Substitutions in a nanobody directed at an Oceanobacillus luteolus phospholipase

The nanobody covered a surface of helices and adjoining loops on a phospholipase from Oceanobacillus luteolus, where tyrosines, prolines and alanines lay among charged side chains. All structures and effects on binding described here were predicted by computation, and none was measured in the laboratory.

Target sequence, possibly a single domain of the protein: MNRAPINGRGWCIFPGYRWCGPGCNGPGYPTNAVDACCMRHDLCLQQGRDRCYCDYMFLECLRPYLDGPYPENRHARLMYHTIRLKTKFTCR

Starting nanobody sequence: QVQLQESGGGLVQAGDSLRLSCTTSGSTFSRLDMGWFRQAPGEEREFGASIFAGGTTYYADSVKGRFTISRDNAKNTVYLQMNSLKAEDTAVYYCAATRALRVFRPSDYQYWGQGTQVTVSS

Computed backbone of the complex, before any changes:
Amino acid sequence: MNRAPINGRGWCIFPGYRWCGPGCNGPGYPTNAVDACCMRHDLCLQQGRDRCYCDYMFLECLRPYLDGPYPENRHARLMYHTIRLKTKFTCR
Amino acid sequence: QVQLQESGGGLVQAGDSLRLSCTTSGSTFSRLDMGWFRQAPGEEREFGASIFAGGTTYYADSVKGRFTISRDNAKNTVYLQMNSLKAEDTAVYYCAATRALRVFRPSDYQYWGQGTQVTVSS
Repeated sequence: MNRAPINGRGWCIFPGYRWCGPGCNGPGYPTNAVDACCMRHDLCLQQGRDRCYCDYMFLECLRPYLDGPYPENRHARLMYHTIRLKTKFTCR
Repeated sequence: QVQLQESGGGLVQAGDSLRLSCTTSGSTFSRLDMGWFRQAPGEEREFGASIFAGGTTYYADSVKGRFTISRDNAKNTVYLQMNSLKAEDTAVYYCAATRALRVFRPSDYQYWGQGTQVTVSS
């Protein structure tokens, strides 16, 4: 875990990410495809859109990355499962 | 194995528009991250634009606002719409694909097309 957040705002849930996690909202290019999904999710929420809409879009963004041998594929699976469970119980 | 075939290149006048296409075969297109690179004579291959399978796009500063990358998963095709073309856009344009989850450098890409020439006359 990153213990010294950039600009003191928060930290990212995965090493080397810039957009995934509470207070982990850039700036700069996402470091990989899964981080890019997190960026889109953050921007969706910043635009004031419905959280459930943004969460469903996030799940769709992650879907191409669930199968694969890279660590980022495991990160995608973790977030996908967590958010899918959350939306199942909190979204209409 | 992924095969990529570019099309749509040609000779145009400065200020014109041109649309490049790149069709894939041999793998599931919907899981590929795609990019367009270009190479002028005597230059290194330069990043132009990329689109993740998840839909996020990136552009080099030199083309931002003029070029648009898009994809059509039903047709296994990625496009590069090039507007307001300039002489300095003259290059061979290459389509590239990857599953390595990074889309910024030529070394991030595992599969390459043979290229299509775009020539912009003044």

Residues were numbered sequentially along each chain, not by an antibody scheme. The binder met the target through its three complementarity-determining loops, CDR1 to CDR3. Each step made a substitution in the incumbent, the best design so far, and was judged against it. The starting design was the first incumbent.

Step 1. Changing Thr56 to Glu in CDR2 was predicted to be very harmful. The threonine had rested against target Ala36 and Arg40. Glutamate might have paired with that arginine, but the variant could not be placed reliably on the target. A charge may have been ill suited to the nonpolar surface of the alanine and the arginine's stem. The substitution was dropped.

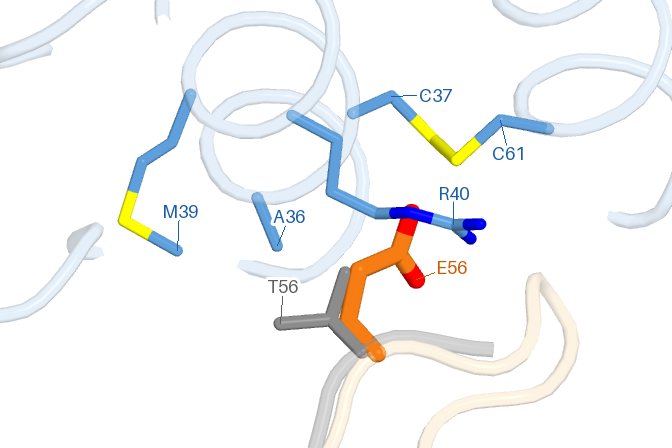
Thr56 to Glu, laid onto the earlier design's pose near target Ala36 and Arg40, with the old side chain gray, the new one orange and target residues blue. Here and below, any dashes link polar atoms that lie close in one sampled model; a bond that most other predictions lack is treated as absent in the text.

Step 2. With Leu101 to Phe in CDR3, computed binding went down sharply. The leucine had nestled among target Ala33, Tyr65, Tyr70 and Glu72, while its backbone hydrogen-bonded to that of Ala33. No dependable complex emerged for the variant, perhaps because a rigid ring fitted this pocket poorly. Leucine stayed.

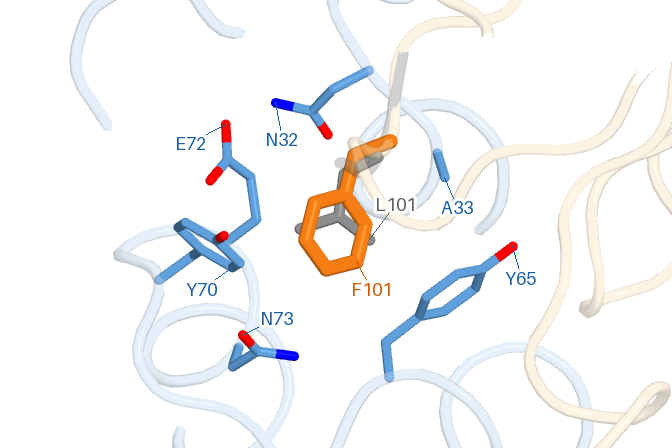
Leu101 to Phe among target Ala33, Tyr65, Tyr70 and Glu72.

Step 3. Gly54 to Ile, in CDR2, was predicted to diminish binding greatly. The glycine backbone had formed hydrogen bonds to target Arg40 and Tyr65, and the variant's position on the target was uncertain. So close an approach probably left too little room for a bulky, branched side chain, and the change was discarded.

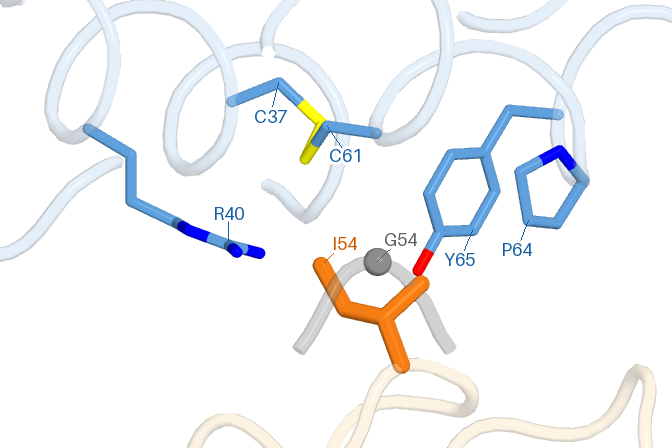
Gly54 to Ile beside target Arg40, Cys61 and Tyr65.

Step 4. The Gly54 to Lys variant was predicted to bind far more weakly. It too lacked a trustworthy binding mode. Lysine is more flexible than isoleucine, but it is long and would have brought a positive charge near target Arg40, so crowding or repulsion could have been responsible. The incumbent stood.

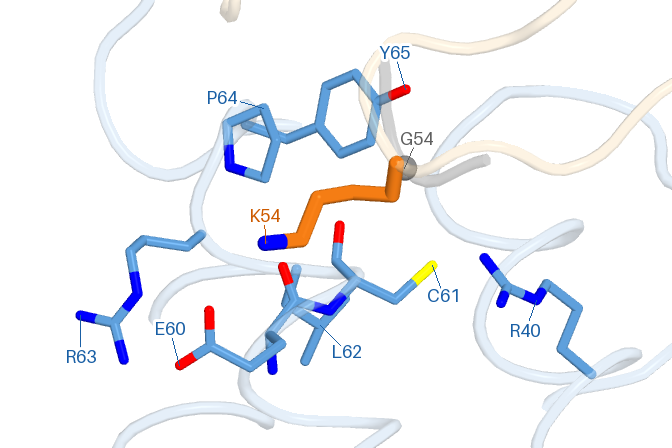
Gly54 to Lys, laid onto the earlier design's pose near target Arg40, Cys61 and Tyr65.

Step 5. Replacing Arg31 with Lys in CDR1 was predicted to be harmful. The arginine had formed a salt bridge with target Asp67, whereas the lysine only grazed Asp67 and Pro64. Binder Tyr58 picked up a contact with target Met39, which did not make up the loss. Charge alone was apparently insufficient without arginine's reach and broad guanidinium group. Lysine was not adopted.

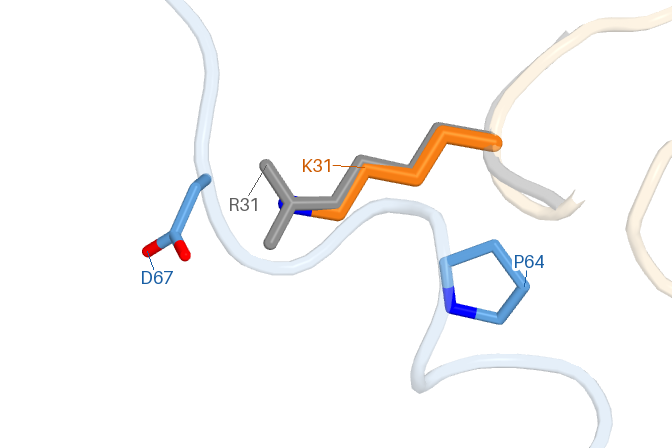
Arg31 to Lys near target Pro64 and Asp67.

Step 6. Computed binding fell steeply when Asp33 was changed to Glu in CDR1. The binder's aspartate had both hydrogen-bonded to target Tyr65 and lain against it. The variant's contacts could not be established, but an extra methylene may have carried the carboxylate beyond its partner. Aspartate was kept.

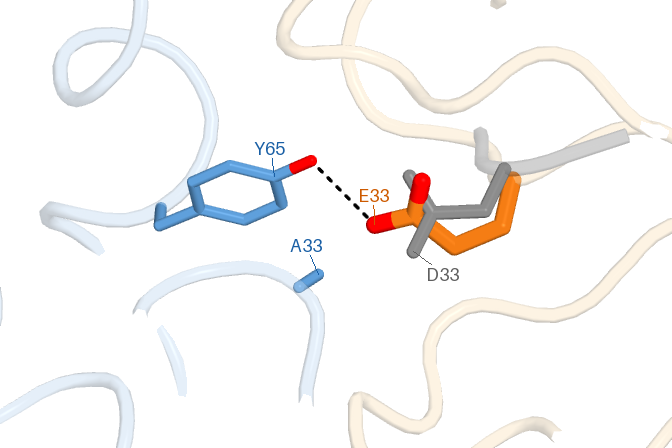
Asp33 to Glu beside target Ala33 and Tyr65.

Step 7. Leu101 to Tyr was predicted to be strongly harmful. No convincing arrangement replaced the leucine's fit between target Ala33, Tyr65, Tyr70 and Glu72. A hydroxyl that might have reached Glu72 did not rescue the aromatic ring, which again suggested a mismatch of shape. The variant was set aside.

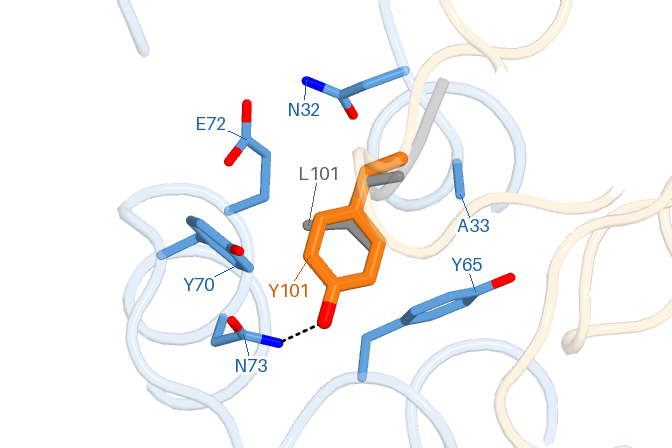
Leu101 to Tyr among target Ala33, Tyr65, Tyr70 and Glu72.

Step 8. Changing Ala53 to Leu in CDR2 was predicted to diminish binding severely. The alanine had sat against target Pro64 and Tyr65, with a backbone hydrogen bond to the latter. The variant could not be positioned with confidence, and its larger side chain may have pushed the loop off that surface. Alanine remained.

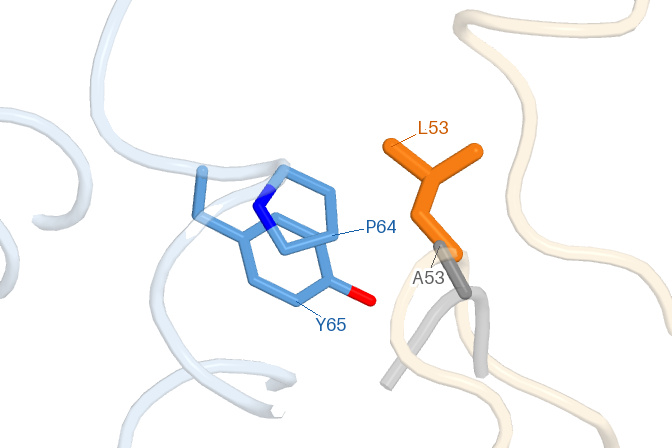
Ala53 to Leu against target Pro64 and Tyr65.

Step 9. With Arg31 to Ile, the nanobody was predicted to bind much more weakly. A short hydrocarbon side chain could not reproduce the salt bridge to target Asp67. With no reliable complex to inspect, that loss was only the likeliest explanation. The incumbent was unchanged.

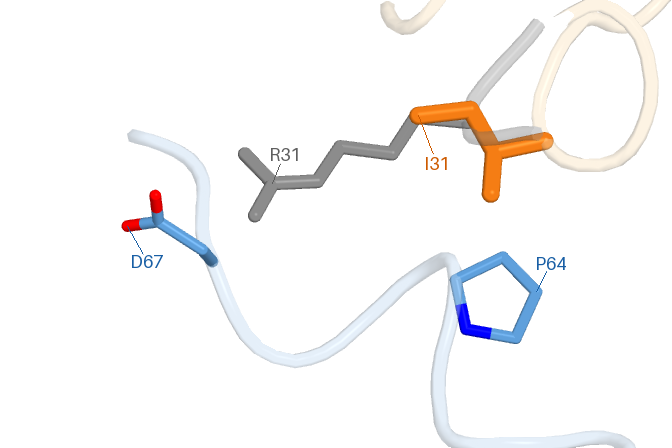
Arg31 to Ile near target Pro64 and Asp67.

Step 10. Ala53 to Phe sent computed binding far down. A phenyl ring can stack on proline or tyrosine, yet the variant found no settled placement on the target. Together with step 8, this implied that the space by target Pro64 and Tyr65 suited a methyl group much better than a large side chain. The substitution was not kept.

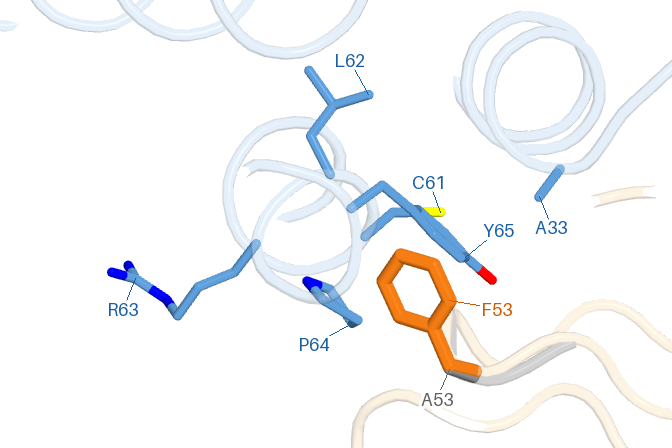
Ala53 to Phe, laid onto the earlier design's pose by target Pro64 and Tyr65.

Step 11. Exchanging Leu101 for Ile was predicted to be very harmful. The two residues are isomers, but isoleucine branches nearer the backbone, which might have disturbed the hydrogen bond to target Ala33 or the fit against Tyr65 and Tyr70. The modelled complex was too uncertain to tell which. Leucine was retained.

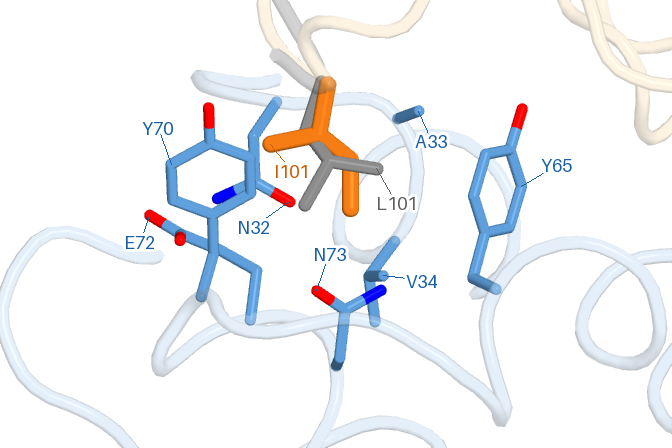
Leu101 to Ile among target Ala33, Tyr65, Tyr70 and Glu72.

Step 12. Arg31 to Asp was predicted to diminish binding greatly. The reversal put a negative charge where arginine had paired with target Asp67, presumably trading attraction for repulsion, although the variant's placement was unresolved. It was discarded.

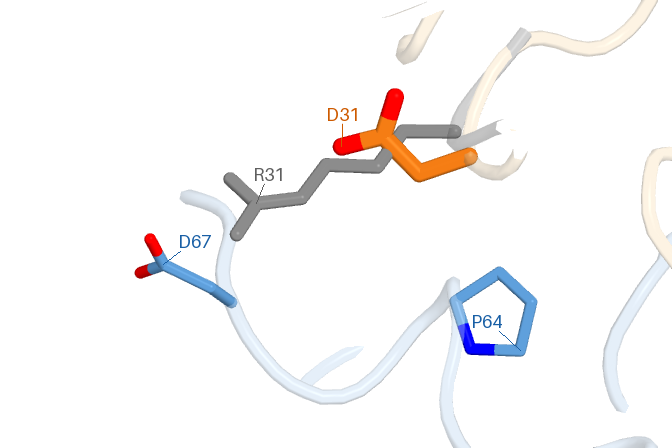
Arg31 to Asp near target Pro64 and Asp67.

Step 13. Computed binding dropped heavily with Leu101 to Gly. No credible complex was obtained. Removing the side chain would have emptied the pocket lined by target Ala33, Tyr65, Tyr70 and Glu72, and may have loosened CDR3. The site thus appeared to need filling, and by a particular shape, so leucine stayed.

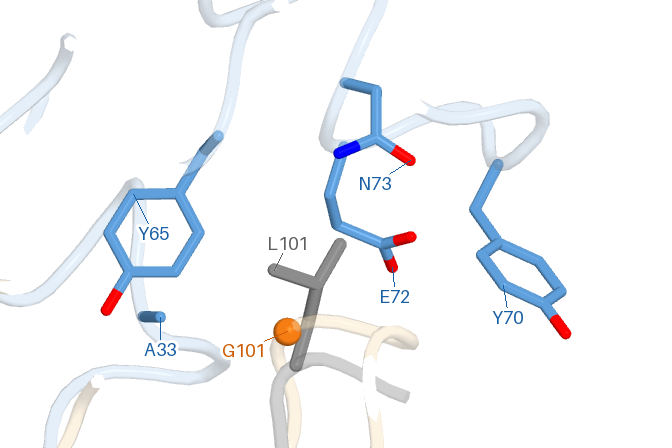
Leu101 to Gly among target Ala33, Tyr65, Tyr70 and Glu72.

Step 14. The Arg99 to Tyr variant, altered in CDR3, was predicted to bind more weakly. The arginine had hydrogen-bonded to the backbone of target Asp67, while the tyrosine merely brushed target Tyr70. Binder Tyr58 again reached target Met39, but a glancing aromatic contact seemed a poor exchange for the hydrogen bond. The change was dropped.

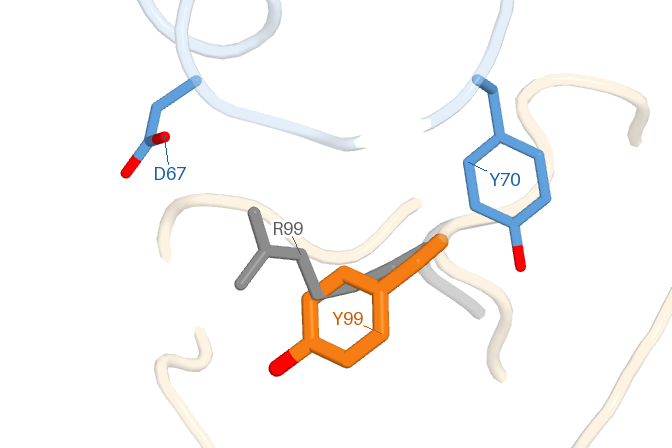
Arg99 to Tyr near target Asp67 and Tyr70.

Step 15. Asp33 to Asn was predicted to be highly harmful. Asparagine kept the size of the binder's aspartate but lost its charge, and an amide is generally a weaker hydrogen-bond acceptor. The variant's binding mode remained in doubt. With step 6, the result suggested that the contact with target Tyr65 depended on both length and charge, and aspartate was kept.

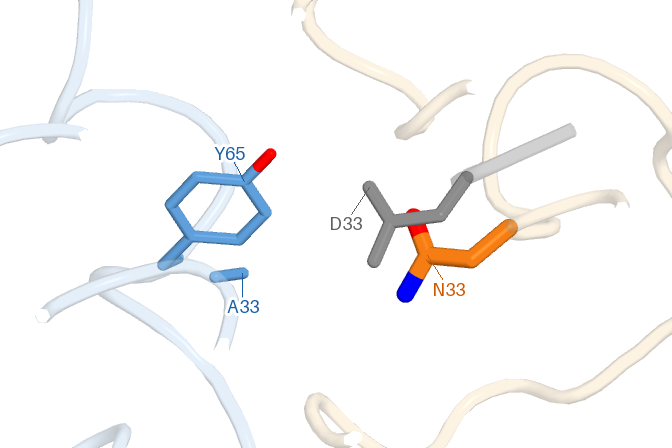
Asp33 to Asn beside target Ala33 and Tyr65.

Step 16. Changing Tyr58 to Phe in CDR2 was predicted to be helpful. The ring kept its contacts with target Tyr29 and Pro30 and also lay against Met39. Losing the hydroxyl plausibly made it a better match for this nonpolar patch. The Met39 contact was probably not the whole explanation, since it had also appeared in steps 5 and 14. This variant became the incumbent.

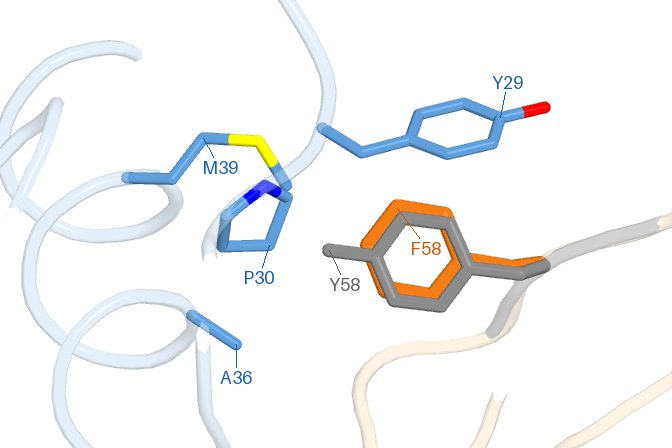
Tyr58 to Phe by target Tyr29, Pro30, Ala36 and Met39.

Step 17. Gly54 to Ser was predicted to boost binding. Serine preserved the backbone hydrogen bonds to target Arg40 and Tyr65, added a side-chain hydrogen bond to Arg40, and touched Cys61. Binder Thr56 gave up target Ala36 but gained a hydrogen bond to Arg40, while binder Ala100 came to rest on target Tyr70 and binder Gln110 hydrogen-bonded to it. Serine was apparently small enough to fit where isoleucine and lysine had not. It was carried forward with Phe58.

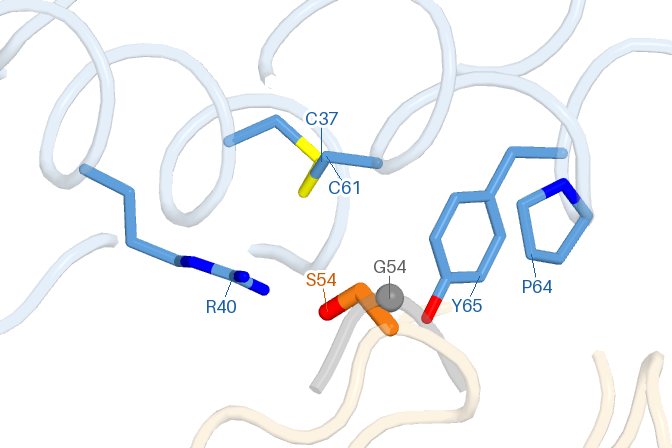
Gly54 to Ser beside target Arg40, Cys61 and Tyr65.

Step 18. Leu101 to Phe, repeated in the new incumbent, was predicted to bind far more weakly. This time the ring could be placed, and it retained the leucine's contacts, including the backbone hydrogen bond to target Ala33. The losses lay elsewhere: binder Asp33 no longer lay against target Tyr65, Ser54 lost its side-chain hydrogen bond to target Arg40, and Ala100 left target Tyr70. The ring seemed to fit only at its neighbours' expense, and leucine was retained.

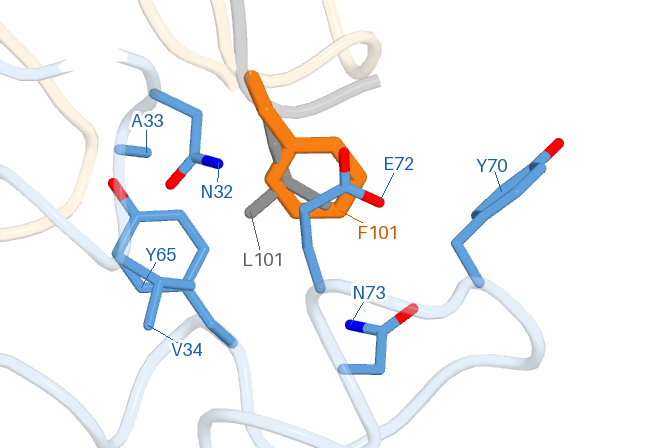
Leu101 to Phe among target Ala33, Tyr65, Tyr70 and Glu72.

Step 19. With Thr56 to Leu, computed binding went up. The threonine had touched and hydrogen-bonded to target Arg40, whereas leucine spread across Ala36, Arg40 and Cys61. Binder Phe58 also gained a contact with Ala36. Broader nonpolar packing appeared to outweigh the loss of the hydrogen bonds from both Thr56 and Ser54 to Arg40, consistent with the poor showing of glutamate in step 1. The substitution was kept.

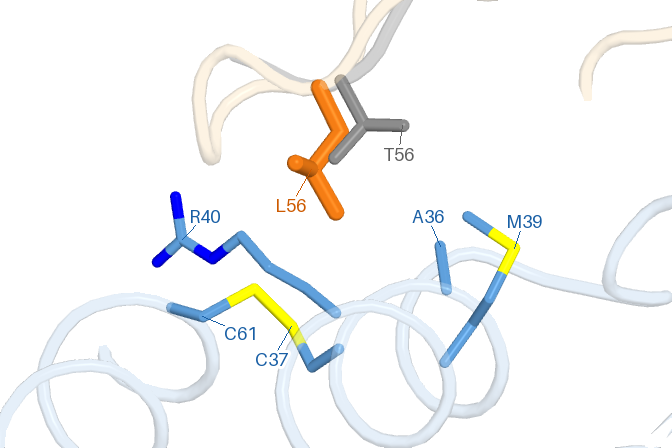
Thr56 to Leu against target Ala36, Arg40 and Cys61.

The best design overall combined Tyr58 to Phe, Gly54 to Ser and Thr56 to Leu, all in CDR2. It was predicted to bind far more tightly than the starting design, and its interface was modelled with confidence.

Final nanobody sequence: QVQLQESGGGLVQAGDSLRLSCTTSGSTFSRLDMGWFRQAPGEEREFGASIFASGLTFYADSVKGRFTISRDNAKNTVYLQMNSLKAEDTAVYYCAATRALRVFRPSDYQYWGQGTQVTVSS

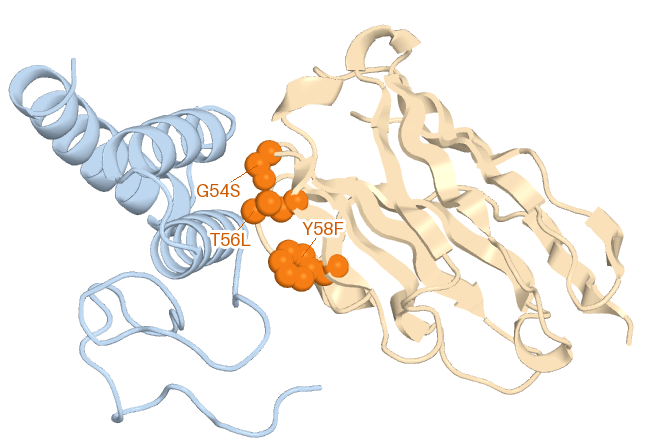
The whole final complex, with the target pale blue, the binder pale orange and the side chains that differ from the start as orange spheres.

Against this target, the predictions favored a nonpolar CDR2 face over target Tyr29, Pro30, Ala36, Met39, Cys61 and the stem of Arg40, supplied by binder Phe58 and Leu56. Close to target Cys61, Pro64 and Tyr65 they favored small binder residues, Ala53 and Ser54. Binder Phe52, Arg102 and Phe104 also contributed contacts, including a salt bridge from Arg102 to target Glu72, but were never varied.

Elsewhere the predictions favored the original side chains: binder Leu101 in the pocket between target Ala33, Tyr65, Tyr70 and Glu72, binder Asp33 against target Tyr65, and binder Arg99 at the backbone of target Asp67. Arginine was also preferred at binder position 31, although its salt bridge was not among the final design's contacts. The predictions argued against large side chains at binder positions 53 and 54, an acid at 56, and aromatic rings or glycine at 101. Even the seemingly conservative exchanges at 31, 33 and 101 lowered computed binding.